Designing a minibinder against the ribonuclease VapC

The target is VapC, a bacterial ribonuclease. Its binding site combines helical residues, including arginines, with neighboring strands, loops and the start of the chain. The binder is an 89-residue helical miniprotein. All structures and binding effects here are computed, not measured.

Target sequence: MRNIVADTGPLVALFYRRDRDHARVRAFLRDTPCVLATTWLVATETWHLLPAAARLQWMRWIVNGGVAVFELAPEDPRAMLALLERHRDRPMDLADASLLVLADRLGVHEILTLDRADFDTYRLPGGTPFVQVL

Starting binder: NNNKLTYKDFLNAMYHHLSLAKEILVGDGDDDTEKYIKIIEEFLKELKKRSEKTYKKALKVLEKLKKGEISAEEALKRILKIIKEALKQ

Backbone model:
């Protein structure tokens, strides 16, 4: 069974019907048996990017387990800072840094993202690149 | 521990993926039954490793679908009910 870390873009697209990638993300999830994991930083960013009408749908989906949302470990802010410093020439968001640390801790190398260019440049704490699934 | 994916996470994922599949089937009028058989089979492979009891219940539904005794929509409904019941355990 595939375990996939999820970035903000696909999560917004899933709950915003007018998003240009809405149909593409829905079809991917229908066709790809997987367990999605993300962080509360990504979930908070998703909330803010969604239109007001979709925000409660997003929270209900989290509550119902549509995605496993992880909190940061006490060590994670230090690891996130190191990643942000390493990637300062192609700046990463704080939420992206949290997702890299989560992926490393879970041993997950697959990412659901719409931002192919940025995630092609990111490396997990151990140096491993992501495998992009969209 | 709090930083690993669990059986409950798998059951929830199965529930939401199959719910989405059913939504798309109903909304689009998709009659490609073989597609839904493959999706269900993929989840059942993993379910078999984790719960023989729940797997056997879902397998009976899949077998009826393969024989043409029930529709893909009905099969998805029944499997979703089985997963929901397993989540209560």
């Amino acid at each position: 069974m595939r375990n996939i870390v999820a970035d903000t873009g696909p999560l917004v697209a899933l709950f915003y019907r007018r998003d240009r990638d809405h149909a593409r993300v829905r079809a991917f999830l229908r066709d790809t048996p997987c367990v999605l994991a993300t962080t509360w930083l990504v979930a908070t960013e998703t909330w803010h990017l969604l239109p007001a009408a979709a925000r409660l749908q997003w929270m209900r989906w989290i509550v119902n387990g549509g995605v496993a949302v992880f909190e940061l470990a006490p060590e994670d802010p230090r690891a996130m800072l190191a990643l942000l410093e390493r990637h300062r020439d192609r700046p990463m968001d704080l939420a992206d840094a949290s997702l890299l640390v989560l992926a490393d801790r879970l041993g997950v190398h697959e990412i659901l993202t719409l931002d192919r260019a940025d995630f092609d440049t990111y490396r997990l704490p151990g140096g491993t690149p992501f495998v992009q699934v969209l | 521990n709090n930083n690993k994916l669990t059986y409950k996470d798998f059951l929830n994922a199965m529930y939401h993926h199959l719910s989405l599949a059913k939504e798309i089937l109903v909304g689009d009028g998709d009659d490609d039954t073989e597609k839904y058989i493959k999706i269900i089979e993929e989840f059942l492979k993993e379910l078999k490793k984790r719960s023989e009891k729940t797997y056997k219940k879902a397998l009976k539904v899949l077998e009826k679908l393969k024989k043409g005794e029930i529709s893909a929509e009905e099969a998805l409904k029944r499997i979703l009910k089985i997963i929901k019941e397993a989540l209560k355990q």

Initially, the binder's first helix runs past target Arg26, Leu29, Arg30, Val35 and Trp61. Its second helix meets target Met1, Arg30 and Pro33, and its N-terminal loop lies by target Phe70. Each variant carries substitutions in the binder and is compared with the running best from which it is made, at first the starting design.

1. What does F10L+A21I+E42A do across the first two helices? The variant is a poorer predicted binder. Leu10 and Ala42 retain their contacts with target Met1 and Pro33, and Ile21, like alanine, only grazes target Arg30. Binder Ile39 shifts from Arg30 to target Asp31 and Pro33, while binder Lys35 gains a salt bridge to Asp31. These contacts do not identify which substitution is responsible.

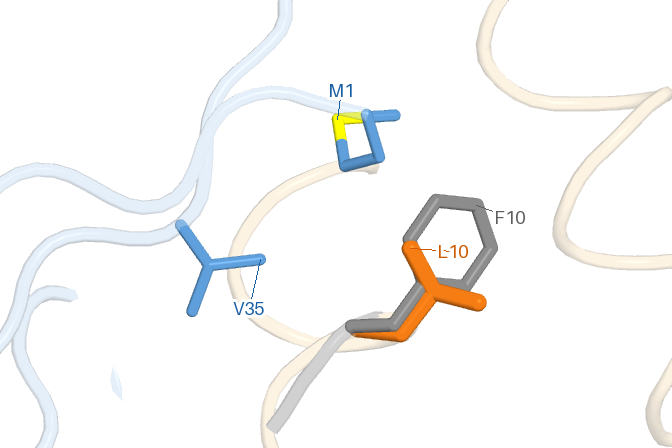
F10L beside target Met1 and Val35, with the old side chain gray, the new one orange and target residues blue. In every panel, a dashed line is a polar contact in that particular model; the discussion ignores those that don't recur across predictions.

2. How does E46V, in the second helix, fare? It is predicted to be tolerated, with no real gain, so the running best stands. Valine rests against target Met1 as glutamate does, suggesting that this contact does not require a negative charge.

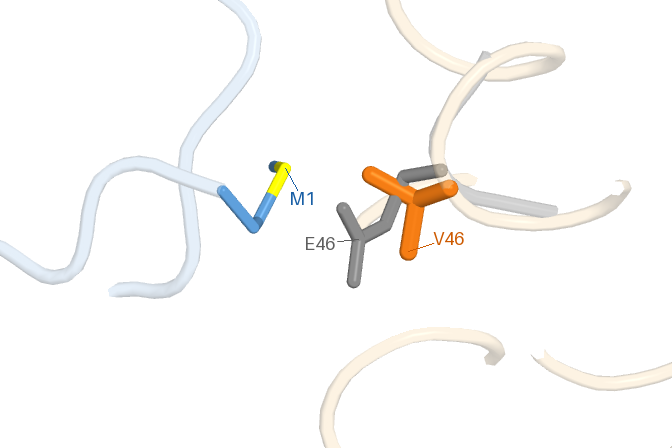
E46V next to target Met1.

3. What follows from A21E in the first helix? Predicted affinity falls sharply. Like alanine, glutamate merely brushes target Arg30, forming no salt bridge. Binder His17 loses its hydrogen bond to the target Thr32 backbone, and binder Leu20 and Ile39 lose contact with target Arg26 and Arg30, respectively. The larger, charged side chain may disturb how the helix sits.

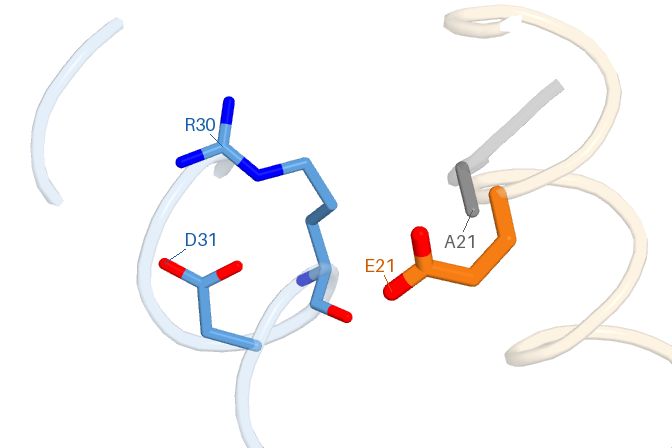
A21E with target Arg30 and Asp31.

4. What is the effect of K4A+H17V? The pair is predicted to be severely damaging, and the variant cannot be placed reliably on the target. In the running best, loop residue Lys4 only skims target Phe70 and Leu106, whereas His17 hydrogen-bonds to the backbone of target Leu29 and Thr32. Valine's short, nonpolar side chain cannot make those bonds, a possible cause that the pair does not isolate.

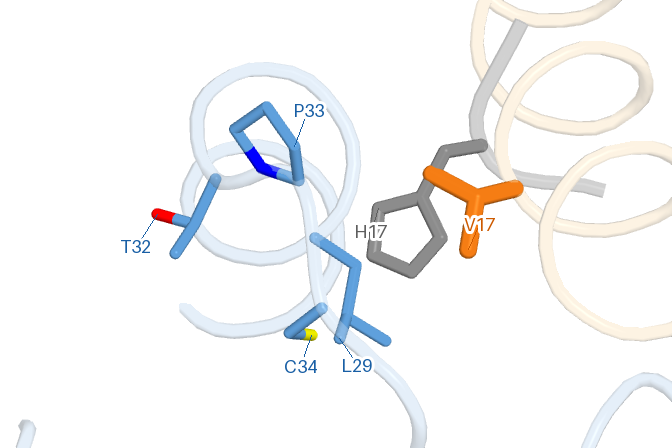
H17V with target Leu29, Thr32, Pro33 and Cys34.

5. What happens with E23R, a charge reversal in the first helix? It is predicted to destabilize the complex greatly. Glu23 forms a salt bridge with target Arg26, which Arg23 hardly reaches. Exchanging an attraction for two nearby positive charges probably explains the loss.

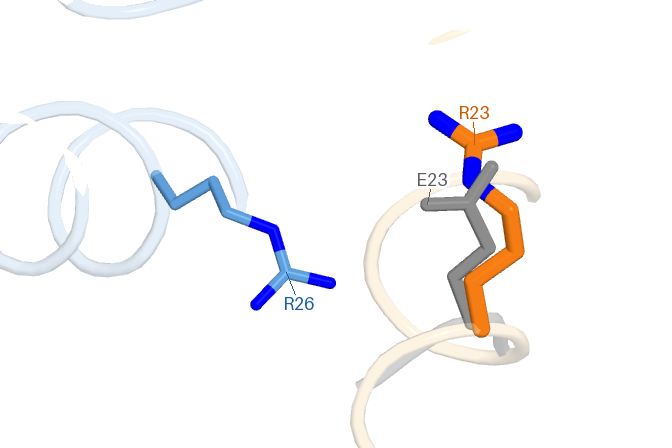
E23R beside target Arg26.

6. How does N2R+E46K compare? This is a much poorer predicted binder. Arg2 leans on target Phe70 more than asparagine does, and Lys46 still meets target Met1. However, binder His17 rearranges, giving up contacts with target Leu29, Thr32 and Cys34 for Arg30 and Pro33. Added positive charge may suit this arginine-bearing site badly, but neither substitution can be blamed separately.

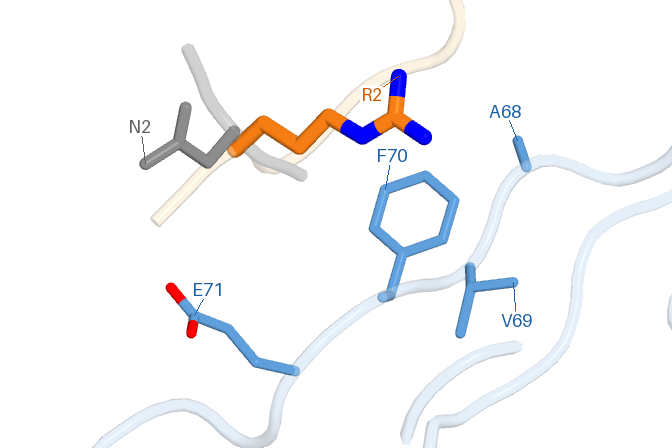
N2R near target Ala68, Val69, Phe70 and Glu71.

7. What does H17F do in the middle of the first helix? Predicted affinity falls steeply. Phenylalanine spreads along the target from Leu29 to Pro33 but lacks histidine's hydrogen bonds to the backbone, and binder Leu20 loses contact with target Arg26. The bulkier ring seems to offer too little in exchange, despite touching more of the target.

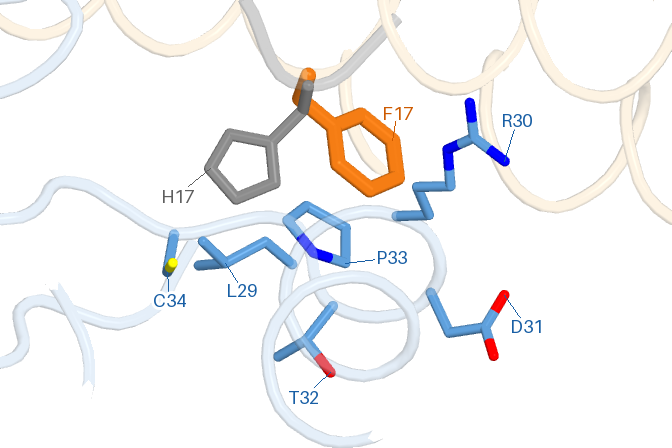
H17F against the target stretch from Leu29 to Cys34.

8. What comes of L59K+E63D in the third helix? The pair is predicted to be advantageous and becomes the running best. Neither position makes a lasting contact with the target before or after, so the contacts do not explain the gain.

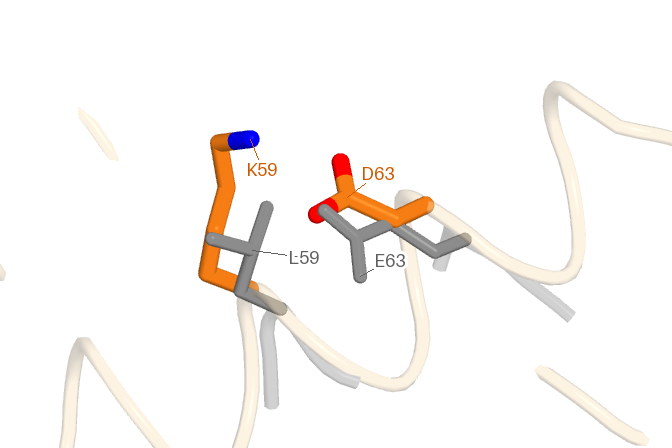
L59K+E63D, with no target residue near enough to be drawn.

9. How does K4Y fare in the N-terminal loop? Predicted affinity falls. Tyrosine, like lysine, only skims target Phe70 and Leu106. The aromatic ring adds no firm contact, and the reason for the decline is unclear.

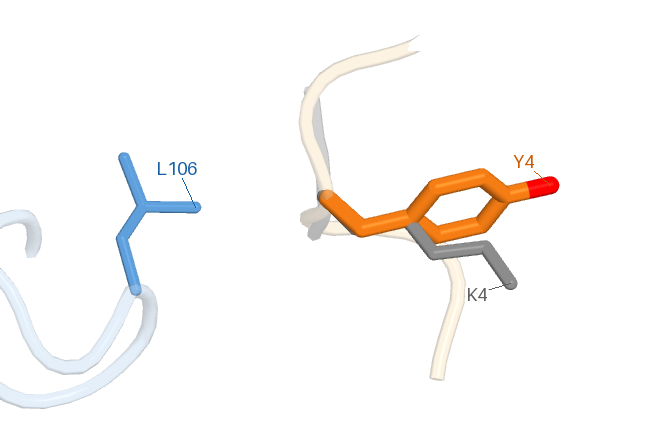
K4Y near target Leu106.

10. What does N1Y+L20M+A21I do? It is predicted to destabilize the complex substantially. Tyr1 and Ile21 lose the faint contacts their predecessors make with target Phe70 and Arg30. Met20 keeps target Leu29 but trades Arg26 for Trp61, while binder His16, Ile24 and Ile39 also lose contacts. This suggests that the binder shifts, though no single substitution is shown to cause it.

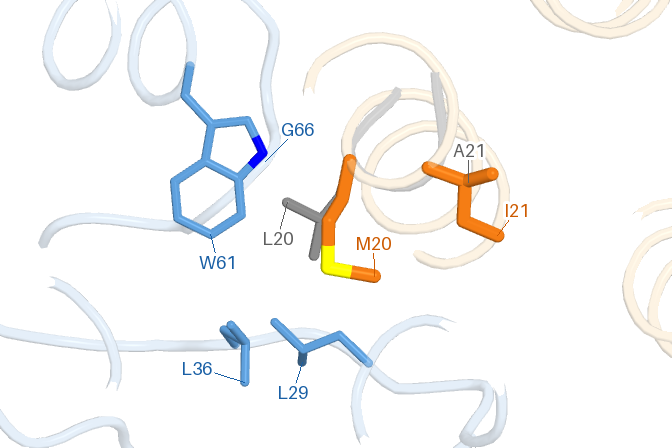
L20M+A21I with target Leu29, Leu36, Trp61 and Gly66, the old binder laid onto the new pose.

11. What is the result of F43W in the second helix? The variant is a better predicted binder and takes over as the running best. Tryptophan preserves phenylalanine's contacts with target Met1 and Pro33, and binder Tyr36 now lies against target Arg30. The broader ring plausibly covers the nonpolar methionine and proline more fully.

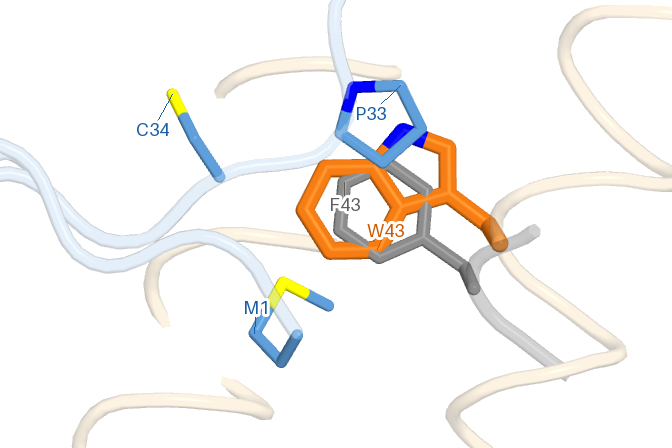
F43W with target Met1, Pro33 and Cys34.

12. What happens with N1M+L5D+L20K? Predicted affinity falls drastically, and no dependable binding arrangement emerges. In the running best, Asn1 is peripheral, but Leu5 nestles against target Asn3, Val35 and Phe70, and Leu20 against target Arg26 and Leu29. Placing charges on these largely nonpolar surfaces is a likely cost, although the individual effects are unresolved.

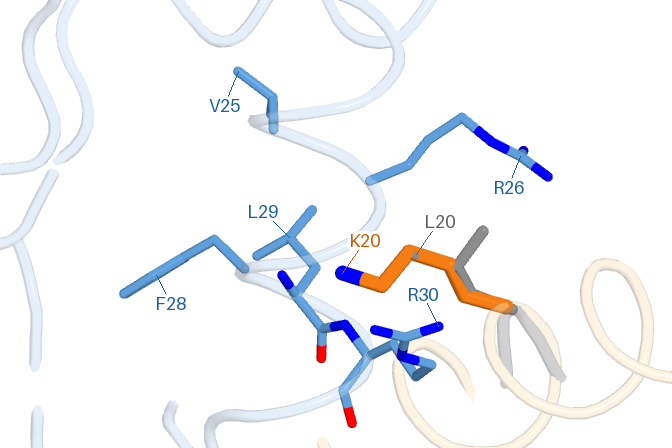
L20K near target Arg26, Leu29 and Arg30, the variant laid onto the earlier design's pose.

13. How does H17L fare? It is predicted to be highly damaging. His17 here hydrogen-bonds to the backbone of target Leu29, Thr32 and Cys34 and rests against Leu29 and Cys34. Leucine keeps only the Cys34 contact. In this setting, it apparently gives up polar bonds without finding enough nonpolar contact to replace them.

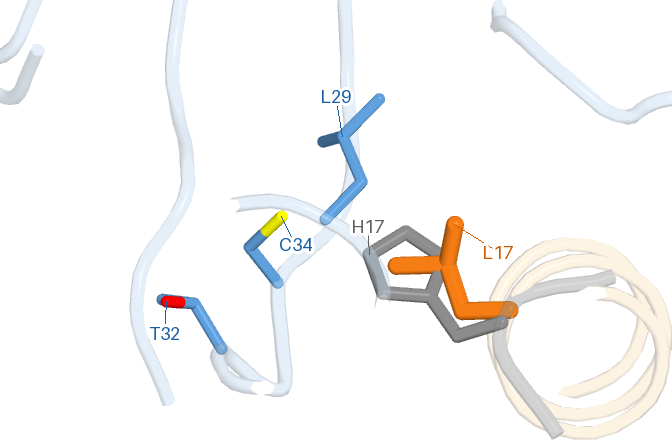
H17L with target Leu29, Thr32 and Cys34.

14. What does L20R+E23A do in the first helix? The result is a far poorer predicted binder. Arg20 abandons leucine's contacts with target Arg26 and Leu29 and just grazes target Leu14 and Trp61. Ala23 cannot keep the salt bridge to Arg26, and binder Tyr36 loses target Arg30. Both substitutions loosen the hold on the same target helix, so either could contribute.

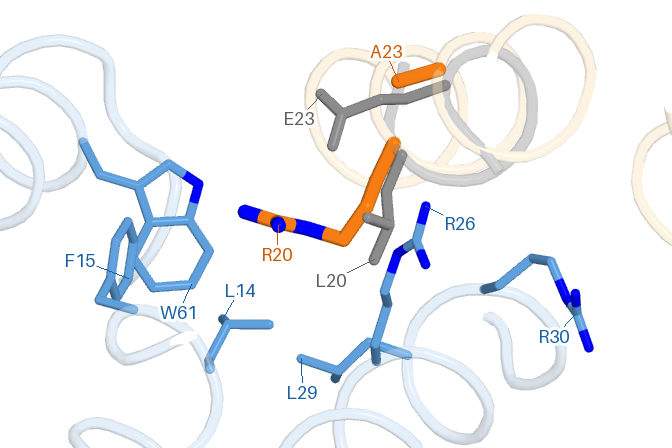
L20R+E23A with target Leu14, Arg26, Leu29, Arg30 and Trp61.

15. What is the effect of N2G+A13G+W43F? It is predicted to destabilize the complex strongly. Gly2 loses asparagine's hydrogen bond to the target Glu71 backbone, Gly13 loses alanine's contact with target Val35, and Phe43 no longer holds target Met1 or Pro33. Reversing the earlier tryptophan gain probably contributes, and glycine may also make the first helix less stable.

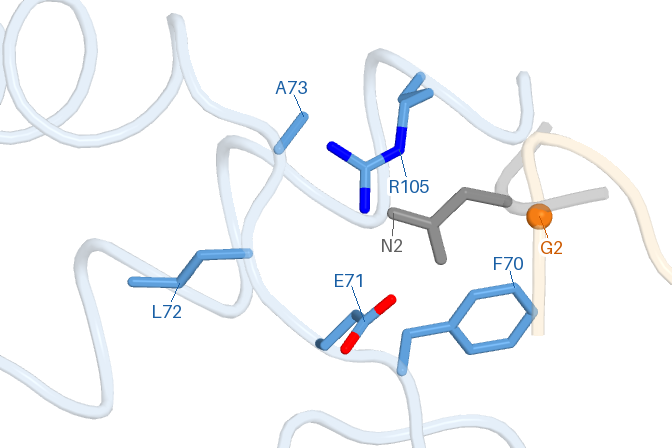
N2G near target Phe70, Glu71 and Arg105.

16. How does A13R+I24V+K35P compare? Predicted affinity falls heavily, and the placement of the binder becomes uncertain. In the running best, Ala13 sits against target Val35, Ile24 meets target Arg26 and Arg30, and Lys35 lies near Arg30. Arginine may be too large for alanine's space, valine shortens a contacting side chain, and proline may distort the second helix. Their shares are unknown.

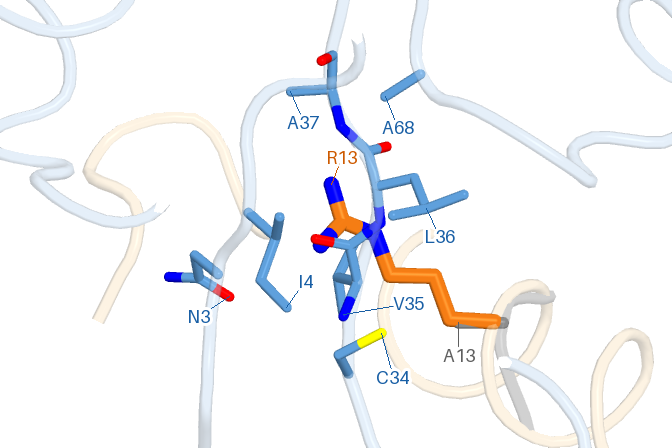
A13R near target Cys34, Val35 and Leu36, the variant laid onto the earlier design's pose.

17. What does K35R do in the second helix? Predicted affinity is essentially unchanged, and the substitution is not kept. Arginine adds direct contact with target Arg30 but, like lysine, holds a positive charge beside it, which may limit any benefit.

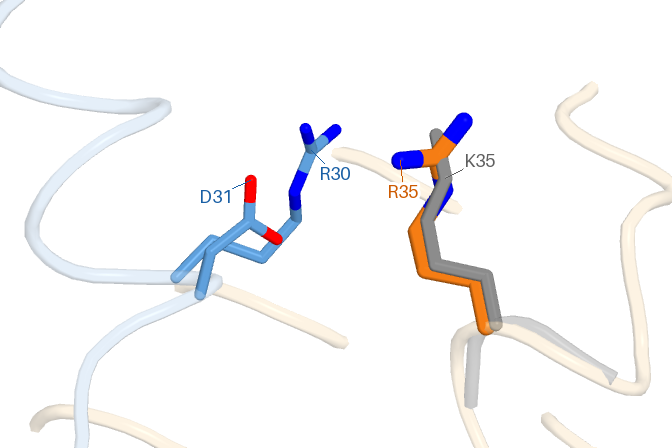
K35R with target Arg30 and Asp31.

18. What follows from K4H+L5A in the N-terminal loop? The pair is predicted to be very damaging. His4 loses lysine's light touch on target Phe70 and Leu106. Ala5 keeps target Val35 but is too short to reach target Asn3 and Phe70. Losing leucine's coverage is a plausible cause, though His4 may contribute.

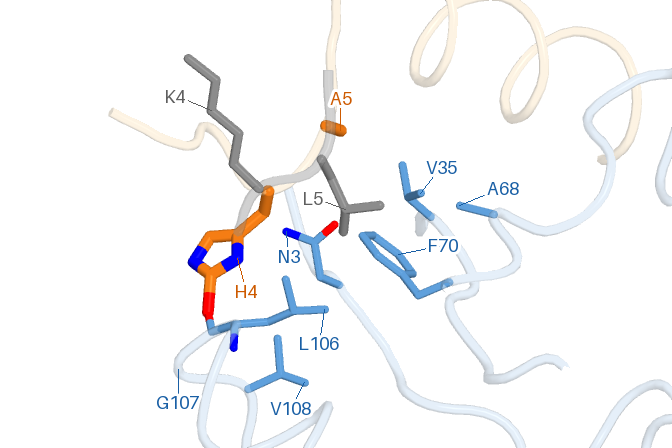
K4H+L5A with target Asn3, Val35, Phe70 and Leu106.

19. How does N3G+H17L+G27E fare? It is a better predicted binder and becomes the running best. Gly3 gives up most of asparagine's contact with target Arg105, while binder Asn1 settles against target Phe70. Leu17 lacks histidine's hydrogen bonds but now fits against target Leu29, Cys34 and Trp61. Glu27 forms a salt bridge with target Arg26, where glycine makes no lasting contact. Since H17L alone is predicted to be highly damaging in the same background, one or both companions evidently change the balance, perhaps through the salt bridge or a more flexible loop.

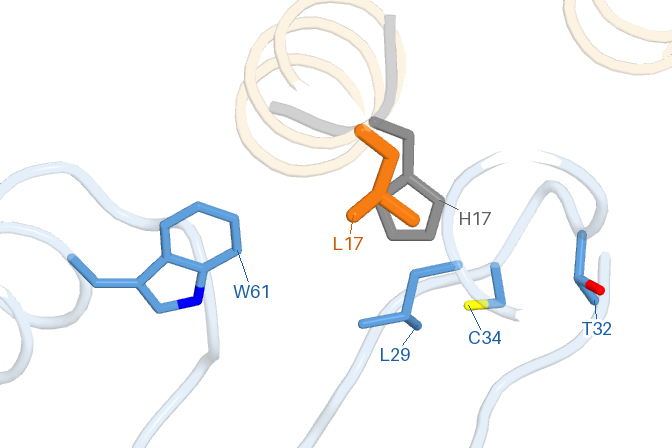
H17L with target Leu29, Thr32, Cys34 and Trp61.

The best design overall carries N3G+H17L+G27E+F43W+L59K+E63D. It is a far better predicted binder than the starting design, and its interface is modelled with confidence.

Final binder: NNGKLTYKDFLNAMYHLLSLAKEILVEDGDDDTEKYIKIIEEWLKELKKRSEKTYKKAKKVLDKLKKGEISAEEALKRILKIIKEALKQ

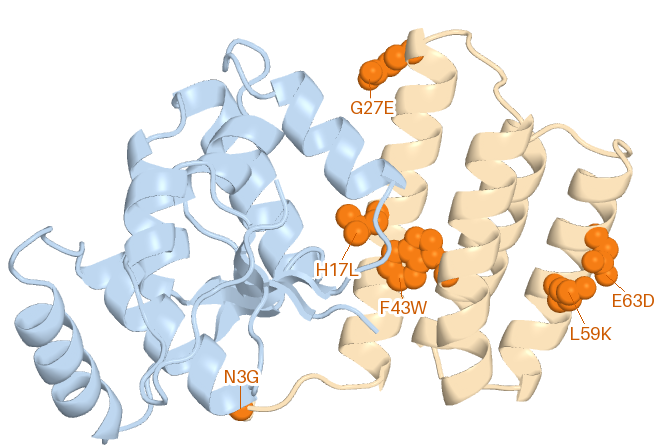
The whole final complex, with the target pale blue, the binder pale orange and side chains that differ from the start as orange spheres.

For this target, the predictions favor nonpolar coverage with acidic partners for target Arg26. Binder Glu23 and Glu27 supply those partners, though only position 23 is tested alone. Trp43 suits target Met1 and Pro33, while nearby position 46 accepts glutamate or valine. Variants with several substitutions support keeping Leu5 against target Val35 and Phe70, Leu20 against target Leu29, and a small alanine at position 13. Binder His16 covers target Trp61, and Ile24, Tyr36 and Ile39 surround target Arg30, although their individual contributions are untested.

Position 17 depends on its setting: histidine offers hydrogen bonds to the target backbone, while leucine is favored only in the variant that also carries Gly3 and Glu27. The predictions argue against phenylalanine there, tyrosine at position 4, glutamate in place of Ala21 and a positive charge at position 23. Less directly, they discourage charged replacements for Leu5 and Leu20.